Researcher: The surface this nanobody covers is mostly helical, mixing hydrophobic and acidic side chains, with a loop near the N-terminus. It belongs to 4a-hydroxytetrahydrobiopterin dehydratase from Alicyclobacillus.

The target is: MDTPVIEEVLQEWLQEHRDWSRQDKRIRKRFRFKTFPESIQFVNQVAEIAEEHNHHPFIQIDFRVVTLELTSWHARGITVLDLQLADKYDALVED

The starting nanobody is: DVQLQASGGGSVQAGGSLRLSCVASQNLDNIFMFGWYRQVPGSQRERVALIGDVSIKYAGSVEGRFTISRDNAKNSIYLQMNNLKPEDSAVYYCRAWATGPYWGQGTQVTVSS

Folding the sequences together gives this model.
Amino acid sequence: MDTPVIEEVLQEWLQEHRDWSRQDKRIRKRFRFKTFPESIQFVNQVAEIAEEHNHHPFIQIDFRVVTLELTSWHARGITVLDLQLADKYDALVED
Amino acid sequence: DVQLQASGGGSVQAGGSLRLSCVASQNLDNIFMFGWYRQVPGSQRERVALIGDVSIKYAGSVEGRFTISRDNAKNSIYLQMNNLKPEDSAVYYCRAWATGPYWGQGTQVTVSS
Repeated sequence: MDTPVIEEVLQEWLQEHRDWSRQDKRIRKRFRFKTFPESIQFVNQVAEIAEEHNHHPFIQIDFRVVTLELTSWHARGITVLDLQLADKYDALVED
Repeated sequence: DVQLQASGGGSVQAGGSLRLSCVASQNLDNIFMFGWYRQVPGSQRERVALIGDVSIKYAGSVEGRFTISRDNAKNSIYLQMNNLKPEDSAVYYCRAWATGPYWGQGTQVTVSS
């Protein structure tokens, strides 16, 4: 998975995942929580997934808001793995 | 080249059910999402359902009536269509996404009132 997805795939994915945005070669989403401990619990769940796949997002914690950014540094772009992991991170907060 | 073949279309009376199948010709472990689309002549293809590794999405017009599912061992996806309506009549196409997108050949669904 060292090849970025083509632009058509990325744009179609973003259209179906409107809470994610793209900045250059990264995709980003902010996750909002009711309490700070919930935001930390989410980060720990993200960490478990990232370790399992040996592929780690940029994580920013602003109190009850967690921002995730994903890219594949070695591929210089967004790969299938990035989109698969974004889907898994969304599933952590979807009921 | 990935090739997708949709099957299971046919004619049914309104209120009936059909199950569509789509088989990928190659075992591609890097397909991250599948979908079903449909097209009425003269219109653009519309998204009916999507299935990723852990997520499922439906068009509002089919939610509660259609169910998408995936069998990775058989490299297949399915669309169970219940309580069919005449407006569901269309050619149904499956699609897969990896580094690039792939379309299957369509299967006709015709629902009589």

Modeller: Every structure and effect here comes from a computed assessment of the interface, not from measurement. Numbering runs sequentially along each chain, without an antibody scheme. Mutations are always in the binder, and the residues they contact are the target's.

Researcher: In CDR3, R95 forms salt bridges with target E8 and E12, and P101 rests on I6 and V9. What does R95Y+P101D do?

Modeller: Predicted binding is far weaker, with no reliable placement of the binder. Removing a positive charge and adding a negative one near two glutamates is probably unfavorable.

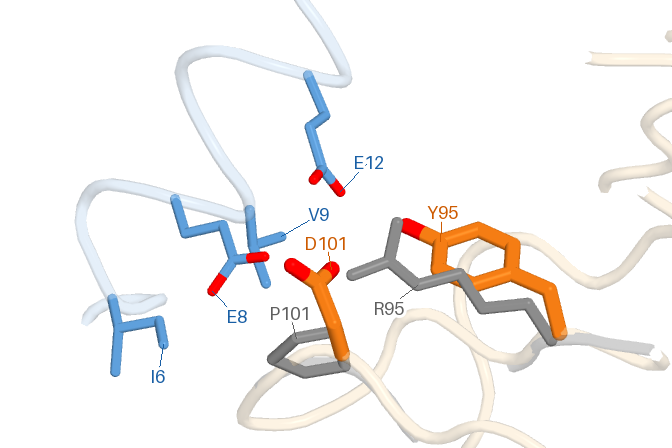
R95Y+P101D laid onto the earlier pose near target I6, E8, V9 and E12, with old side chains gray, new ones orange and target residues blue. These views use one predicted model apiece and draw its polar contacts as dashes; a bond that most other predictions lack is treated as absent in the text.

Researcher: And N30D+G52K? N30 only grazes M1 and V80, and G52 grazes D87.

Modeller: It underperforms in silico. K52 hydrogen-bonds to H17 and pairs with D87, but binder D53 and S55 lose their hydrogen bonds to Q84 and D87, which may outweigh the gain.

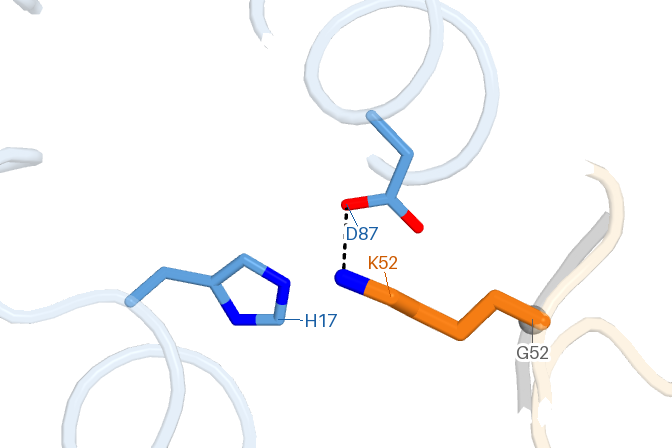
G52K with target H17 and D87.

Researcher: F32 covers V9, W13, V80, L83 and Q84, and L50 lies against E16. How does F32W+L50G+G52R fare?

Modeller: Predicted affinity decreases sharply, leaving no dependable pose. Tryptophan may be too large for that patch, though any of the three could be responsible.

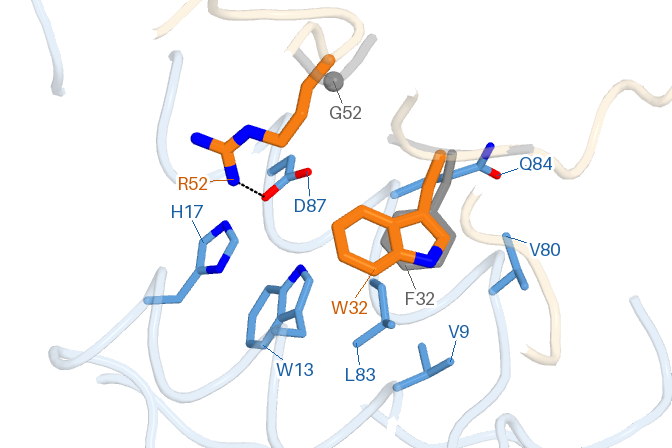
F32W and G52R with target V9, W13, H17, V80, L83, Q84 and D87.

Researcher: What about I31R+S55N+T99N? I31 brushes Q84, S55 hydrogen-bonds to D87, and T99 bonds backbone to backbone with I6.

Modeller: It underperforms badly in silico. The pose is too uncertain for contacts to explain why.

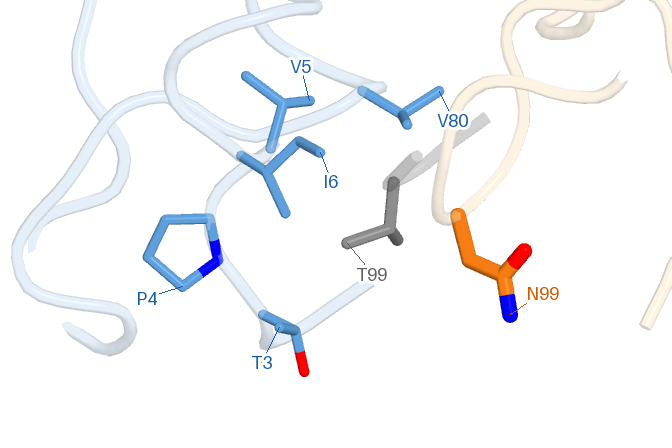
T99N laid onto the earlier pose near target T3, P4, V5, I6 and V80.

Researcher: F32V+L50I changes the ring on the hydrophobic patch and the leucine against E16. What follows?

Modeller: Predicted binding is stronger, and this becomes the baseline. V32 keeps V80 and L83, while I50 hardly reaches E16. Binder D29 and I31 gain backbone hydrogen bonds to Q84, replacing the bond from D53, and M33 meets W13. A smaller residue at 32 plausibly lets CDR1 settle closer.

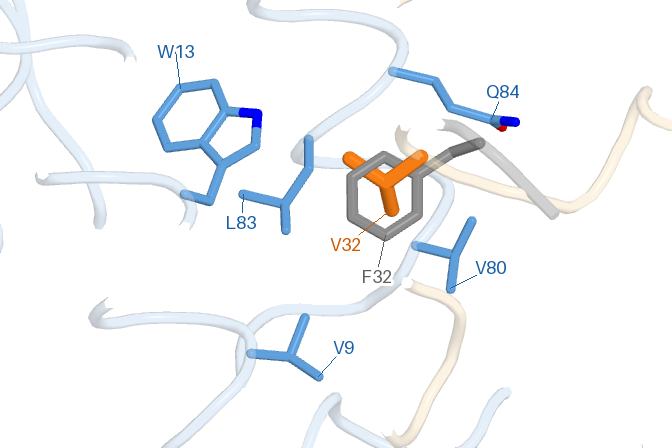
F32V with target V9, W13, V80, L83 and Q84.

Researcher: From there, V32F+I50K+T99A alters the residues facing V80 and L83, E16, and I6. What happens?

Modeller: Predicted affinity decreases greatly, and no credible pose emerges. The restored ring may undo the CDR1 fit, but its effect cannot be separated from the others.

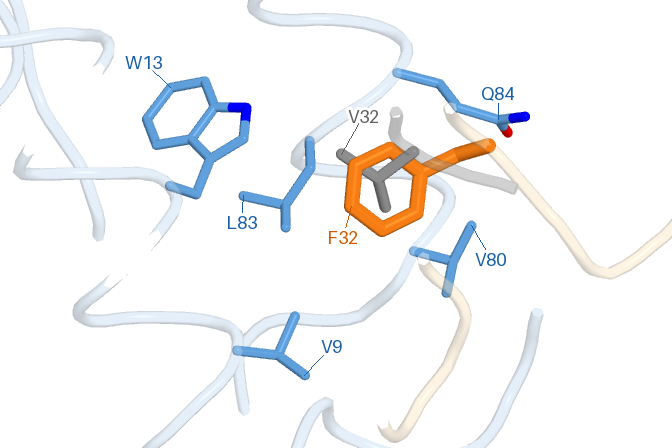
V32F with target V9, W13, V80, L83 and Q84.

Researcher: And N30D+S55K? N30 skims V80 and Q84, and S55 now only skims H17 and D87.

Modeller: Predicted binding is weaker. K55 lies on H17 and forms salt bridges with D90 and E94, but binder D53 and V54 lose backbone bonds to D87. Both variants containing N30D fall behind, so added negative charge may suit this acidic surface poorly.

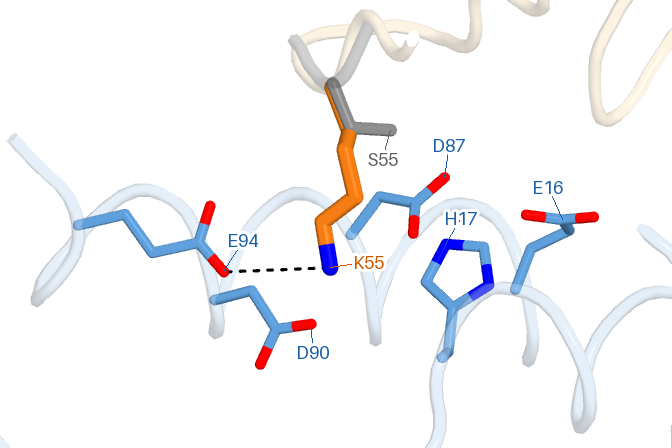
S55K with target E16, H17, D87, D90 and E94.

Researcher: V32F+I50L+V54A restores two starting residues and trims V54, which contacts D87 and A91. How does it compare?

Modeller: It underperforms the baseline in silico. F32 and L50 recover their old contacts and A54 keeps its backbone bond to D87, but the CDR1 bonds to Q84 and the M33 contact with W13 disappear. That supports the idea that phenylalanine holds the loop away.

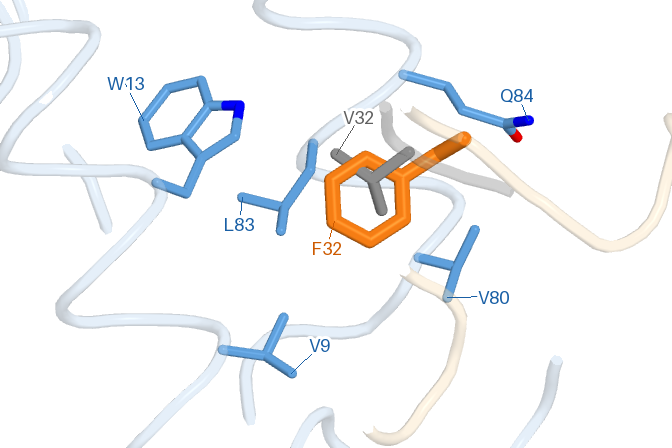
V32F with target V9, W13, V80, L83 and Q84.

Researcher: What of I50K+G100A+P101I? I50 is barely against E16, while G100 and, more firmly, P101 meet I6 and V9.

Modeller: Predicted affinity is essentially unchanged, so the baseline stays. K50 and binder K57 form salt bridges with E16, A100 contacts I6, and I101 contacts E8 and V9. Lost backbone hydrogen bonds at D87 and E16 may cancel these gains.

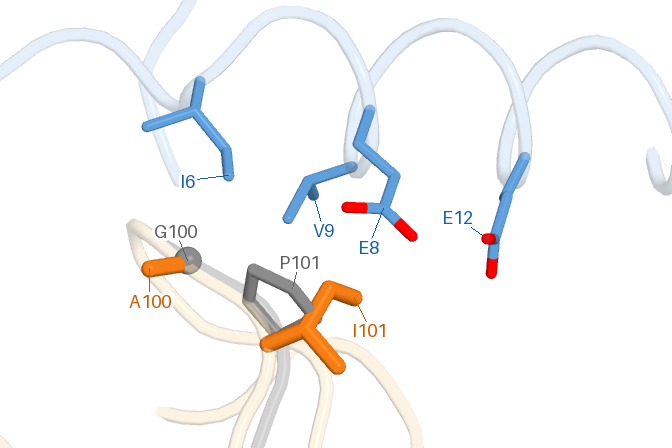
G100A and P101I with target I6, E8, V9 and E12.

Researcher: I31 has a backbone bond to Q84, G52 borders D87, and D53 bonds to D87 and pairs with K88. What does I31M+G52L+D53K give?

Modeller: Much weaker predicted binding. The binder shifts, putting L52 on E48 and I49 and K53 against target E52, while M31 has no stable partner. The altered CDR2 may no longer fit its original site.

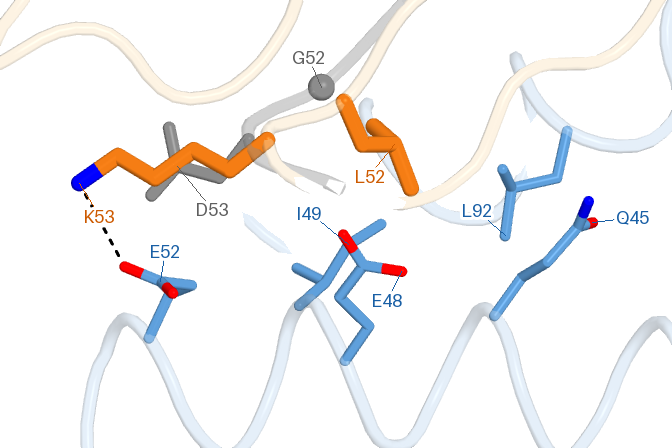
G52L and D53K near target Q45, E48, I49, E52 and L92, with the old binder laid onto the new pose.

Researcher: I31F+D53G+S55K changes two of those same residues, plus the serine near H17 and D87. And the result?

Modeller: It outperforms in silico and becomes the baseline. F31 keeps the backbone bond to Q84, and G53 nearly lets go of the target. K55 pairs with D90, and binder M33 and K57 gain contacts with E16, the latter a salt bridge. A more positive CDR2 probably complements these acids, despite losing its backbone bonds to D87.

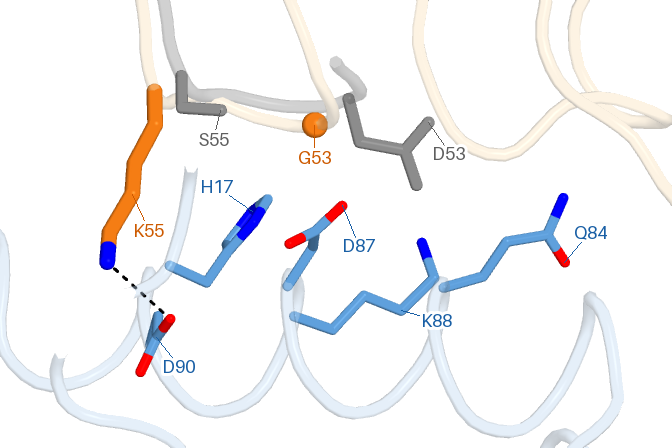
D53G and S55K with target H17, Q84, D87, K88 and D90.

Researcher: How about M33H+K57H+G100L? M33 lies on W13 and E16, K57 holds E16, and G100 brushes I6 and V9.

Modeller: Predicted affinity decreases. H33 contacts W13 and H17 and L100 reaches I6, but H57 scarcely meets E16, and binder R47 and I50 lose packing there. Histidine, shorter and mostly neutral, likely cannot replace lysine's salt bridge.

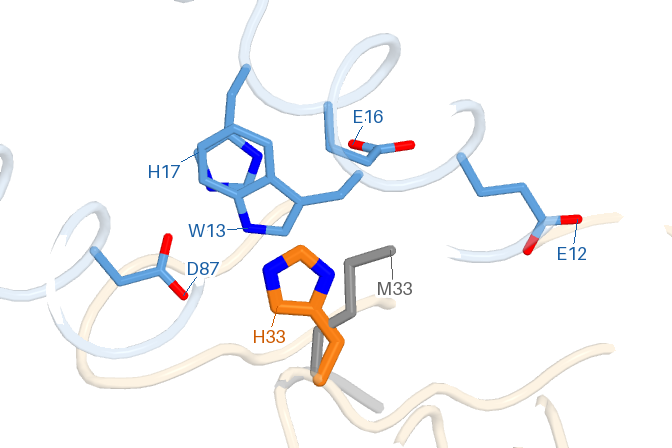
M33H with target E12, W13, E16, H17 and D87.

Researcher: And W97Y+A98I+G100V? W97 rests on V9 and hydrogen-bonds to E12, A98 skims V5, V9 and V80, and G100 is as before.

Modeller: This variant underperforms in silico. Y97 keeps both partners, I98 adds nothing, and V100 meets I6. Those contacts do not explain the drop, though lost packing of binder V32 on W13 and R47 on E16 might.

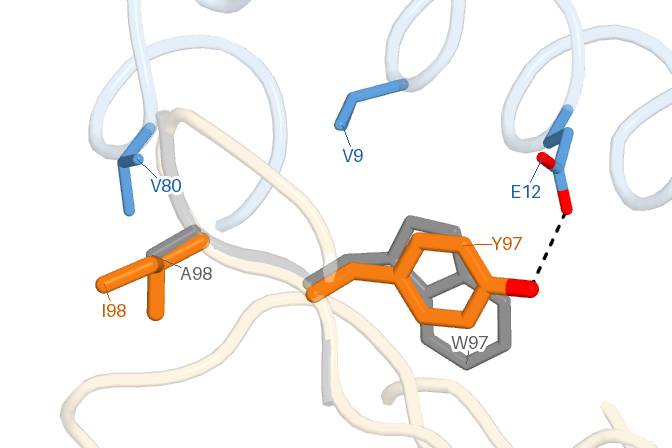
W97Y and A98I with target V9, E12 and V80.

Researcher: I50 now leans on E16, G52 borders D87, and P101 covers I6 and V9. What does I50L+G52R+P101S do?

Modeller: Predicted affinity increases, and all three are carried forward. L50 stays on E16, and S101 makes only light contact. R52 lies along E16 and H17, hydrogen-bonding to H17 and taking over binder K57's bond to the E16 backbone. Arginine's reach may be the advantage, but G52R also appears in an earlier, poorly placed variant, so context seems to matter.

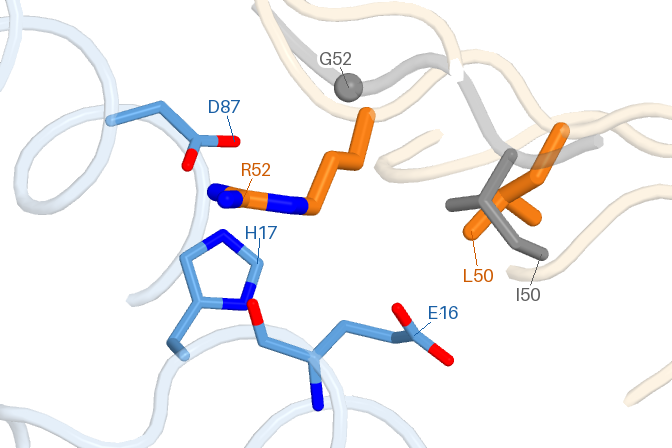
I50L and G52R with target E16, H17 and D87.

Researcher: What about M33Y+R95E+G100F? M33 contacts W13 and E16, R95 pairs with E12, and G100 still grazes I6 and V9.

Modeller: Predicted binding is much weaker, without a trustworthy pose. E95 probably repels E12, consistent with the other variant lacking R95, although two added rings could also crowd the interface.

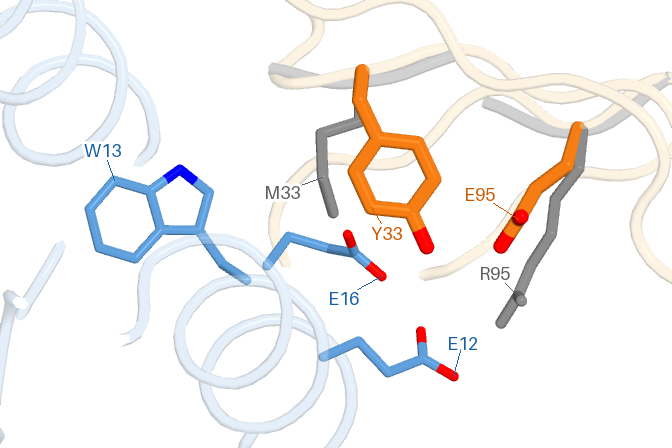
M33Y and R95E laid onto the earlier pose near target E12, W13 and E16.

Researcher: And V32P+G100S+S101G? V32 now contacts W13, V80 and L83, while the other two sit lightly by I6 and V9.

Modeller: Predicted affinity decreases steeply. S100 and G101 remain peripheral, P32 loses W13, and binder F31 loses its bond to Q84. Proline's constrained backbone may distort CDR1.

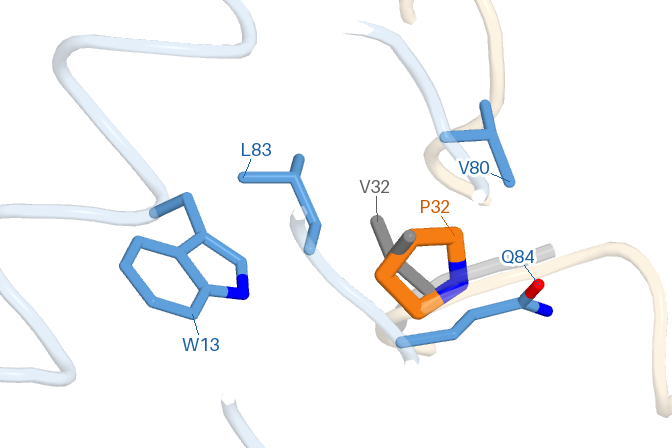
V32P with target W13, V80, L83 and Q84.

Researcher: F31 bonds to Q84, and K55 now pairs with E94. How does F31L+K55T fare?

Modeller: It underperforms in silico. L31 keeps the backbone bond, but T55 hardly reaches E94, and binder V32 loses W13. The missing salt bridge is a likely contributor.

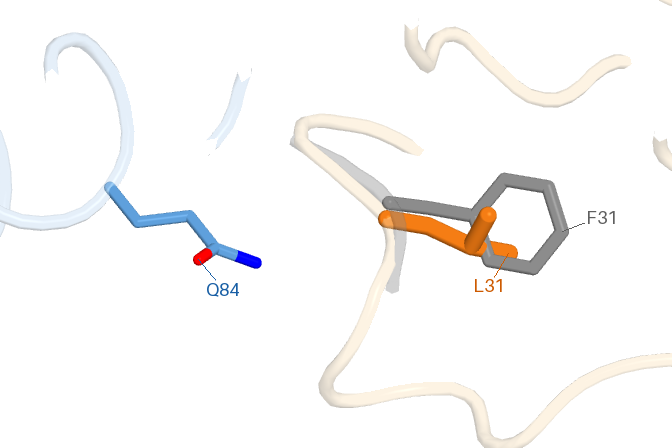
F31L with target Q84.

Researcher: What happens with F31L+M33F+R52S, changing the partners of Q84, of W13 and E16, and of E16 and H17?

Modeller: Predicted binding is far weaker, and the pose moves. L31 loses Q84, S52 has no lasting contact, and F33 sits on V9, E12 and W13. Binder R47 and L50 slide from E16 to E12. Losing the arginine while enlarging residue 33 may pull the interface out of register.

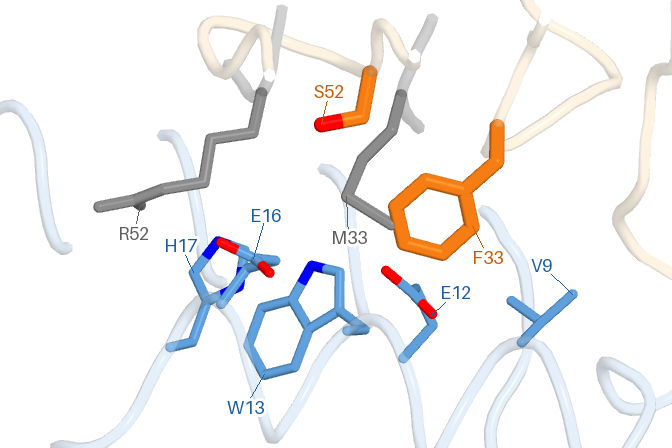
M33F and R52S with target V9, E12, W13, E16 and H17.

Researcher: And K57R+T99S+G100Y? K57 pairs with E16, T99 bonds to the I6 backbone, and G100 skims I6 and V9.

Modeller: Predicted affinity holds about level, and the baseline stands. R57 keeps the salt bridge and S99 the backbone bond, which probably explains the tolerance. New contacts, S99 with T3 and Y100 with I6, bring no evident benefit.

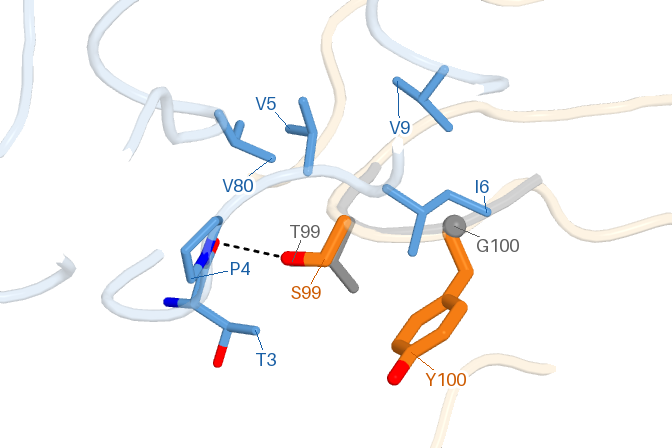
T99S and G100Y with target T3, P4, V5, I6, V9 and V80.

Researcher: Which design is best overall?

Modeller: The one carrying I31F+F32V+G52R+D53G+S55K+P101S, with position 50 back to leucine. Its predicted binding is far stronger than the starting design's, and its interface is modelled confidently.

Its sequence is: DVQLQASGGGSVQAGGSLRLSCVASQNLDNFVMFGWYRQVPGSQRERVALIRGVKIKYAGSVEGRFTISRDNAKNSIYLQMNNLKPEDSAVYYCRAWATGSYWGQGTQVTVSS

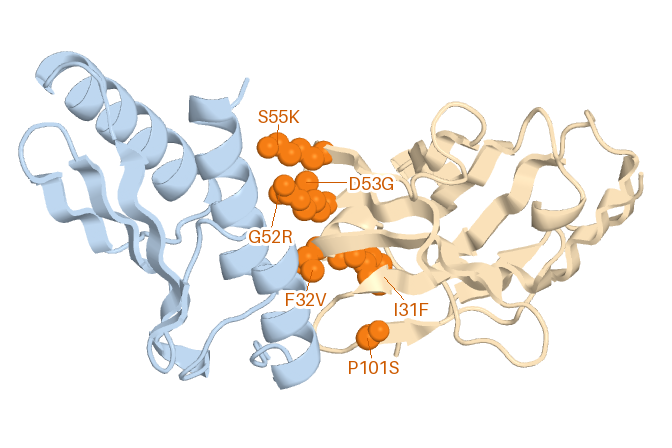
The final complex, with the target pale blue, the binder pale orange and side chains that differ from the start as orange spheres.

Researcher: What does this target want from a binder?

Modeller: The mutations come in groups, so individual roles are inferred. The predictions favor long, positive side chains facing the target's acids: R95 at E12, R47 and K57 at E16, K55 at E94, and R52 hydrogen-bonding at E16 and H17. They favor a compact valine at 32 against W13, V80 and L83, with flexible M33 beside it and the backbones of residues 29 and 31 bonded to Q84. In CDR3, W97 covers V9 and bonds to E12, while residue 99 pairs with the I6 backbone.

They disfavor variants that remove R95, shorten the basic residues at 52, 55 or 57, put aspartate at 30, or place an aromatic ring or proline at 32. Variants with a ring at 33 also fall behind, and extra bulk at 100 shows no predicted gain.